An arginine on a strand of the target stood out at this site, met in the starting model by acidic side chains and an aromatic ring from the binder. The target was a head-tail adaptor protein from Xanthobacter, and the binder was a helical minibinder of 76 residues. All structures and effects on binding were computed from a prediction of the interface, and none was measured.

Target sequence: MRDVAVRAGALLEKLTIERGEAATGAYRNQVTVWTPRFDIRAELLEDVREEEPTEAGSRITIKASFLIRYVADLKMTDRLIWGGERFNIVGLKVLGRRQAIQIDAKRIGP

Starting binder sequence: SLEALVEYIIRKAKEKNFGAVEREIRRAAAAGDREALERIASALVELEAENRSDKELEKGLDRIFDLLQDVVKRLQ

In silico complex, binder last:
């Protein structure tokens, strides 16, 4: 069985993890209220900027992958803030025996 | 020694003397000393984790981590 080594000195990026909760808005509609849960240092593994076609033309999307130390309370439905921009989590992979998590994320719109 | 450098940097960070921390990081970067940079970053990651309630330290360390990212990137 192989241990996953997280190099603390590589954890230079700051991520804010936010969790959405349903709430009732001003018109009795359901809205999502995003609340910061915690900040964590992460290693940036990949940062890819891609042009994606749309009906109106194209747009630039950003995909990023991060490595963090293991945390128990992280969900696919959380989102993250990185560099002031919001990202959806599109993948979580627990590595080793709960030593690390790889987060794959995609920017939410402009 | 590298251990002494790291101890000095942690002490200066706790004193909120981020100028001294920055100076030592820039010195290690100018020397191309990747091992020193990694050890410094590792120690500061742990210091930050142990002191999340100290907002002045967090703010100063954010600047220091920005510097670390820049110098590590330039060494690649």
């Amino acid at each position: 069985m192989r241990d996953v080594a997280v190099r603390a000195g590589a954890l230079l990026e700051k991520l804010t993890i936010e969790r959405g909760e349903a709430a009732t808005g001003a018109y009795r509609n359901q809205v999502t209220v995003w609340t910061p849960r915690f900040d964590i240092r992460a290693e940036l593994l990949e940062d890819v900027r891609e042009e994606e076609p749309t009906e109106a033309g194209s747009r630039i999307t950003i995909k990023a992958s991060f490595l963090i130390r293991y945390v128990a309370d992280l969900k696919m439905t959380d989102r993250l803030i990185w560099g002031g921009e919001r990202f959806n989590i599109v993948g979580l992979k627990v590595l080793g025996r709960r030593q690390a998590i790889q987060i794959d994320a995609k920017r939410i719109g402009p | 020694s590298l251990e002494a450098l790291v101890e000095y940097i942690i002490r200066k960070a706790k004193e909120k003397n981020f100028g001294a921390v920055e100076r030592e990081i820039r010195r290690a970067a100018a020397a191309g000393d990747r091992e020193a940079l990694e050890r410094i970053a590792s120690a500061l990651v742990e210091l930050e984790a142990e002191n999340r309630s100290d907002k002045e330290l967090e703010k100063g360390l954010d600047r220091i981590f920005d510097l670390l990212q820049d110098v590590v990137k330039r060494l690649q």

That arginine, target R41, formed salt bridges with binder E48 and D62 and lay against binder F65. Each mutant was built from and compared with the reference, meaning the best design so far, which at first was the starting binder.

E46L, in binder helix 3, lowered predicted affinity sharply. The glutamate had formed a salt bridge with target R69, and the mutant could not be placed on the target with confidence. Leucine has no charge to offer an arginine, so the lost pairing was a likely cause.

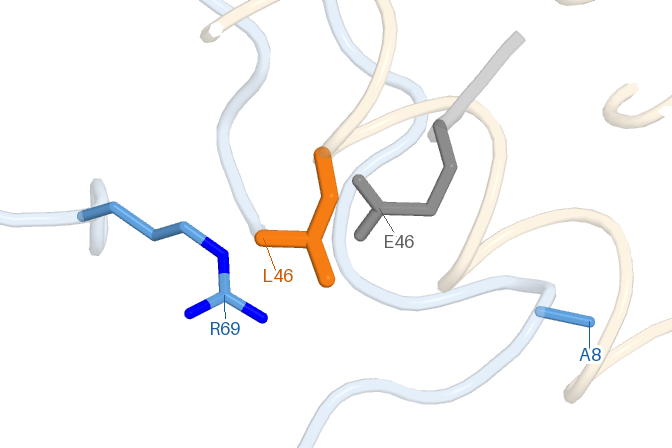
Binder substitution E46L, with the old side chain in gray, the new one in orange, and target A8 and R69 in blue. Dashes in these pictures mark polar contacts in a single prediction; the description keeps to bonds found in a majority of the models.

With E58R, in helix 4, predicted affinity fell. Binder E58 had only grazed target K14, and the mutant had no dependable bound arrangement. A positive charge near that lysine may have been unwelcome, though so light a contact explained little.

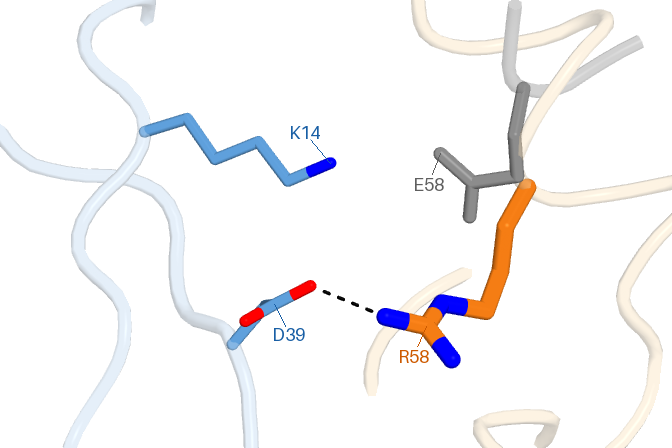
Binder E58R with target K14 and D39.

Pairing A4E in helix 1 with V45Q in helix 3 brought a large fall in predicted affinity. Binder A4 had made no lasting contact, while V45 had sat just within reach of target A8, L11 and R69. The mutant's placement was uncertain. A longer, polar glutamine might fit poorly beside alanine and leucine, but neither substitution was tested alone.

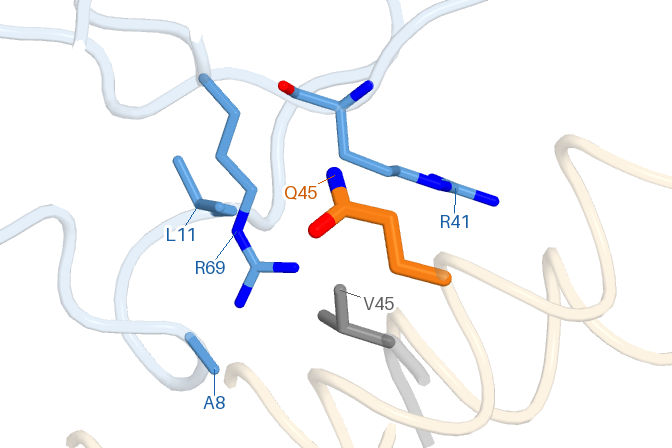
Binder V45Q with target A8, L11, R41 and R69.

R52Y, in a binder loop, sent predicted affinity far down. The arginine had held no consistent contact with the target, and the tyrosine mutant gave no reliable complex, so the contacts did not explain the loss.

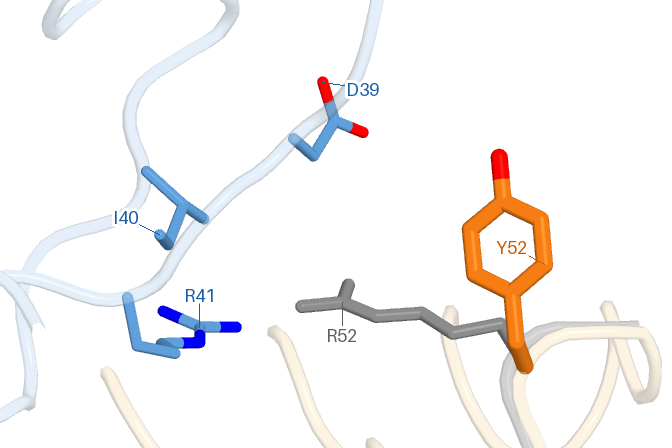
Binder R52Y laid onto the reference pose, with target D39, I40 and R41.

For D62Y, in helix 4, predicted affinity dropped steeply. Binder D62 had formed salt bridges with target K14 and R41, and without it the binding mode was unresolved. A small acid suits a spot between basic side chains, and a bulky, neutral ring probably could not stand in for it.

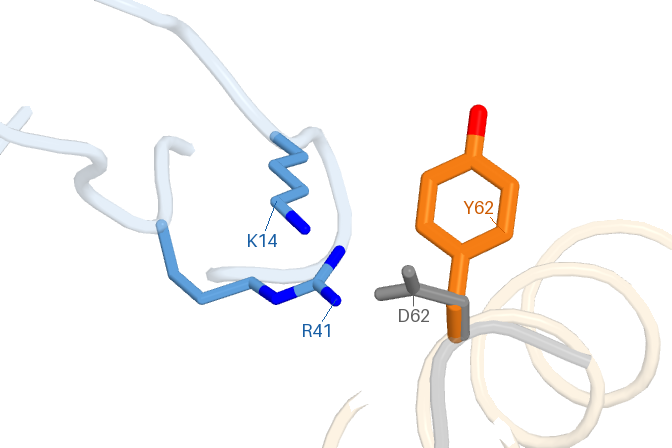
Binder D62Y superimposed on the reference pose, with target K14 and R41.

The helix 3 substitution S42V cut predicted affinity heavily. Serine had rested against target A8, whereas the valine mutant found no convincing position. Although valine is a reasonable hydrophobic partner for alanine, its branched side chain may have needed more room than was available.

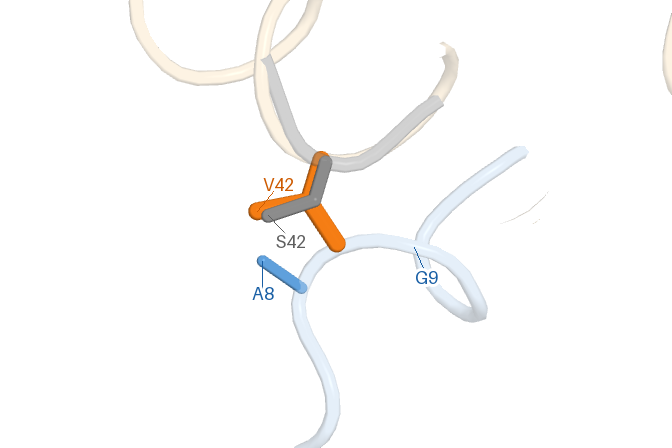
Binder S42V laid onto the reference pose, with target A8 and G9.

E38D, also in helix 3, left predicted affinity far below the reference. Binder E38 had made a salt bridge with target R7, and the mutant could not be reliably positioned. Aspartate keeps the charge but is a methylene shorter, which suggested that reach mattered. The starting binder remained the reference.

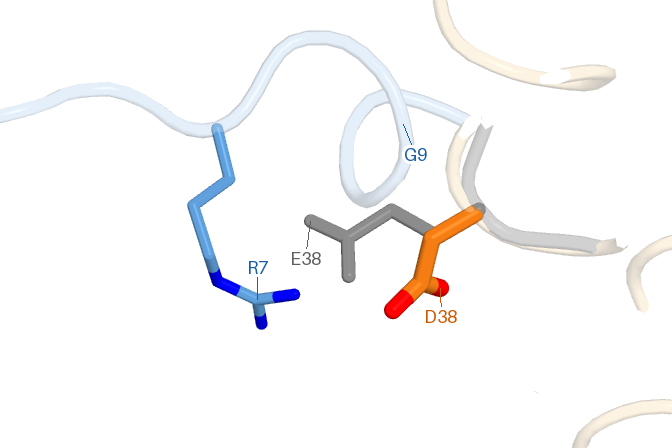
Binder E38D overlaid on the reference pose, with target R7 and G9.

With V72N, in helix 4, predicted affinity rose. Valine had made no stable contact, and asparagine only brushed target L12. Elsewhere, binder V45 now settled against target L11, and binder E58 lay near the like-charged target D39. The gain may have reflected a small change in how the binder sat, since the asparagine's own contact was slight. V72N was carried forward.

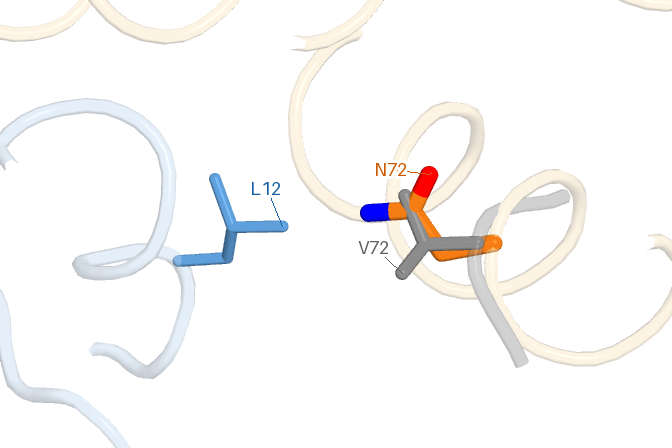
Binder V72N with target L12.

E46V, in helix 3, produced a steep fall in predicted affinity. It removed the salt bridge to target R69 and left the complex poorly defined. Valine and leucine had now fared alike here, pointing to a need for the carboxylate.

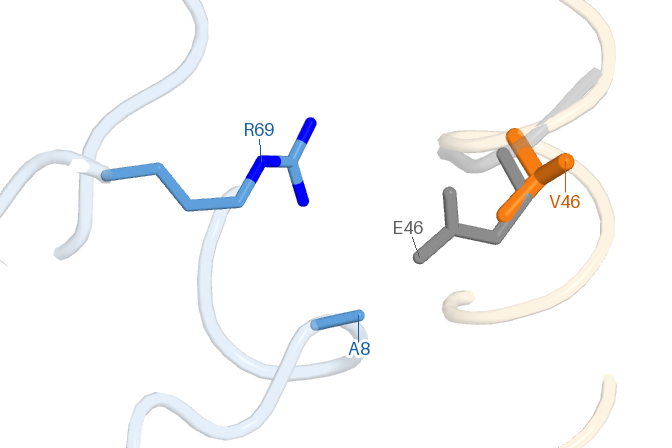
Binder E46V with target A8 and R69.

When A41F in helix 3 was combined with E58D in helix 4, predicted affinity fell a long way. In the reference, binder A41 nestled against target G9, and binder E58 formed a salt bridge with target K14 while lying close to target D39. The mutant yielded no trustworthy contacts. Phenylalanine could have crowded the close approach to the glycine, and aspartate could have fallen short of the lysine, but these effects were not separated.

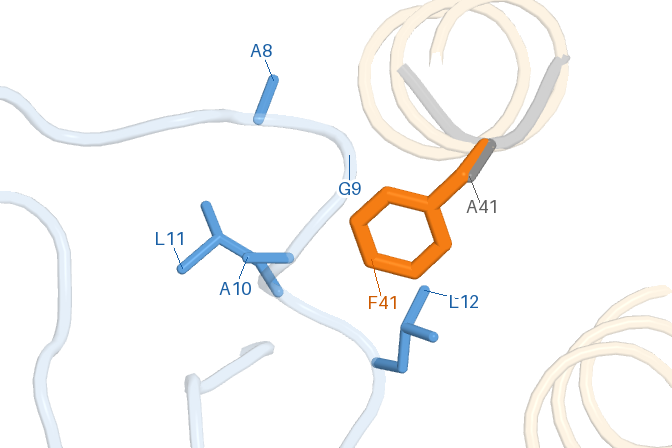
Binder A41F laid onto the reference pose, with target A8, G9, A10, L11 and L12.

E58R, now made alongside the retained N72, raised predicted affinity. Arginine gave up the glutamate's bridge to target K14 and formed one with target D39, turning a like-charge approach into an attraction. The same substitution had lowered predicted affinity in the starting binder, so its value probably depended on V72N bringing this position near D39. This mutant became the reference.

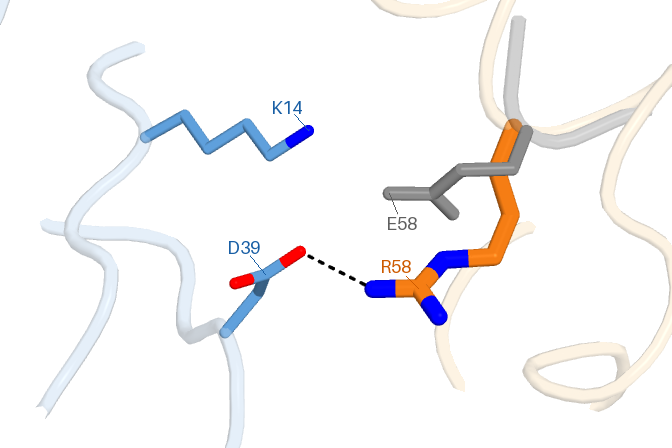
Binder E58R beside target K14 and D39.

R52Y in the loop, together with Q69N in helix 4, lifted predicted affinity. By this stage binder R52 was hydrogen-bonded to the backbone of target D39, and tyrosine preserved that interaction. Binder Q69 had leaned on target L12 and bonded to its backbone, while the shorter asparagine stayed against L12 and hydrogen-bonded to target E13. Neither substitution could be credited alone, and the earlier loss with R52Y had come in a different background. Both were kept.

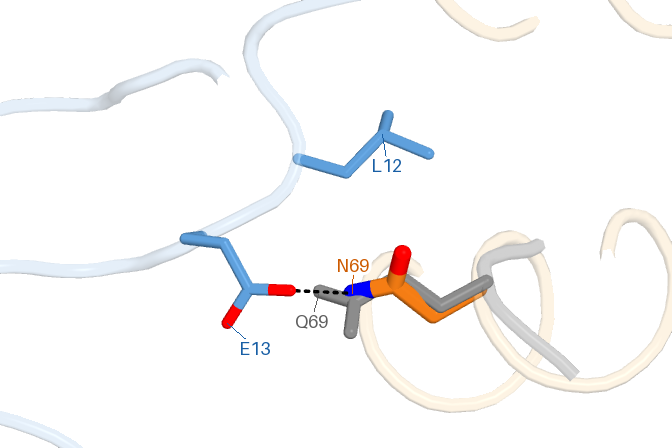
Binder Q69N with target L12 and E13.

After S42D, in helix 3, predicted affinity was much lower. Aspartate kept the serine's contact with target A8 and added a hydrogen bond to the backbone of target G9, so the contacts alone did not account for the result. Stripping water from a carboxylate may have been costly, and the earlier valine mutant also suggested little tolerance for anything larger than serine.

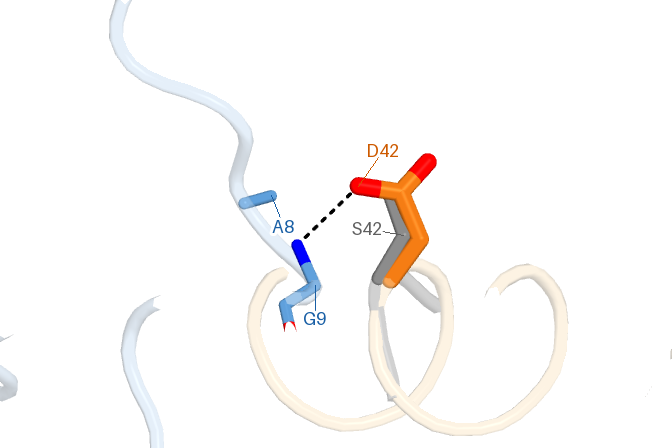
Binder S42D with target A8 and G9.

The mutant carrying Y52G in the loop and R58P in helix 4 showed a large drop in predicted affinity. The tyrosine's backbone hydrogen bond and the arginine's salt bridge, both to target D39, disappeared, and neither new residue engaged the target consistently. Glycine can also loosen a loop and proline can disrupt a helix, so either substitution might have disturbed the binder's shape as well.

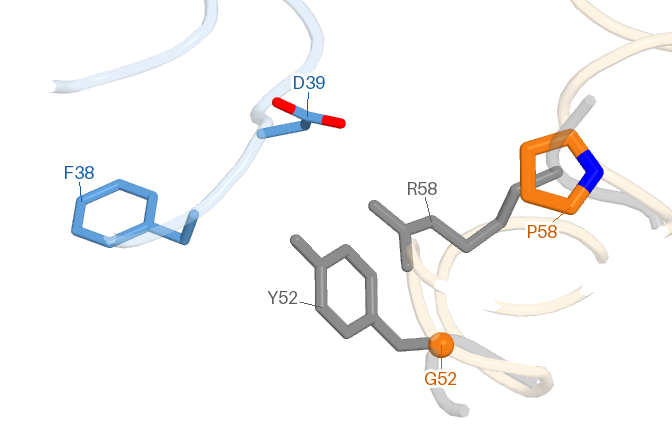
Binder Y52G and R58P with target F38 and D39.

V45L in helix 3 plus N72M in helix 4 reduced predicted affinity greatly. Binder V45 had fitted against target A8 and L11, and binder N72 had skimmed target L12. No clear bound orientation emerged for the mutant. Leucine may have overfilled the valine's space, or methionine may have undone the benefit of asparagine.

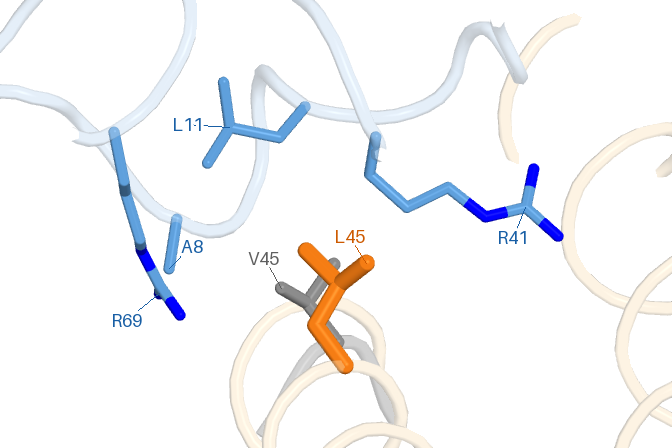
Binder V45L with target A8, L11, R41 and R69.

With S42T and E46W, both in helix 3, predicted affinity plunged. Binder S42 had lain against target A8 and binder E46 had paired with target R69, but the mutant complex was too uncertain to read. Extra bulk at position 42 and lost charge at position 46 each echoed earlier losses, although their shares here were unknown.

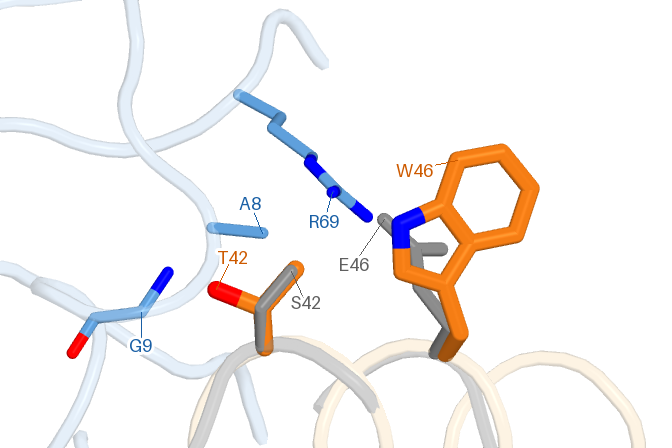
Binder S42T and E46W laid onto the reference pose, with target A8, G9 and R69.

The best design overall carried R52Y, E58R, Q69N and V72N. Its predicted affinity was far above that of the starting binder, and its interface was modelled with confidence.

Final binder sequence: SLEALVEYIIRKAKEKNFGAVEREIRRAAAAGDREALERIASALVELEAENYSDKELRKGLDRIFDLLNDVNKRLQ

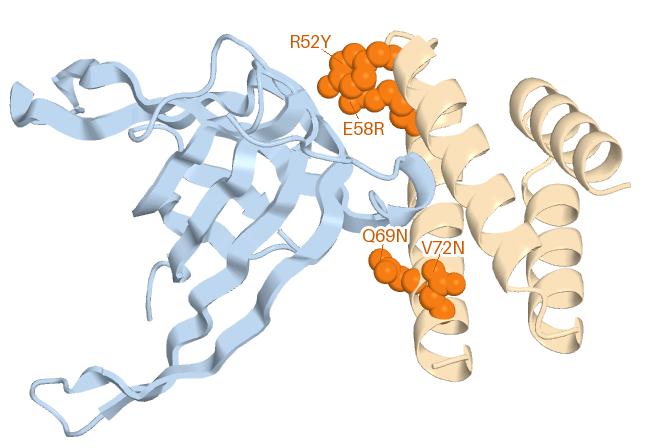
The whole final complex, with the target in pale blue, the binder in pale orange, and side chains that differ from the start as orange spheres.

The predictions favored a binder that met this target's basic residues with acids: E38 for target R7, E46 for R69, E48 for R41, and D62 for K14 and R41. Along target A8, G9 and L11, they favored compact side chains, namely binder A41, S42 and V45, although only position 42 was varied alone. Binder F65 and L68, never varied, supplied hydrophobic contact with target L12, and N69 lay against that leucine while hydrogen-bonding to target E13. Asparagine was preferred to valine at binder position 72. With it in place, target D39 was best served by arginine at binder position 58, accompanied by a hydrogen bond from position 52 to the D39 backbone.

The predictions disfavored shortening the acid at binder position 38, replacing the acids at 46 or 62 with hydrophobic or aromatic residues, and adding bulk or negative charge at 42. On the weaker evidence of paired substitutions, they also disfavored larger side chains at 41 and 45, glycine at 52, proline at 58 and methionine at 72.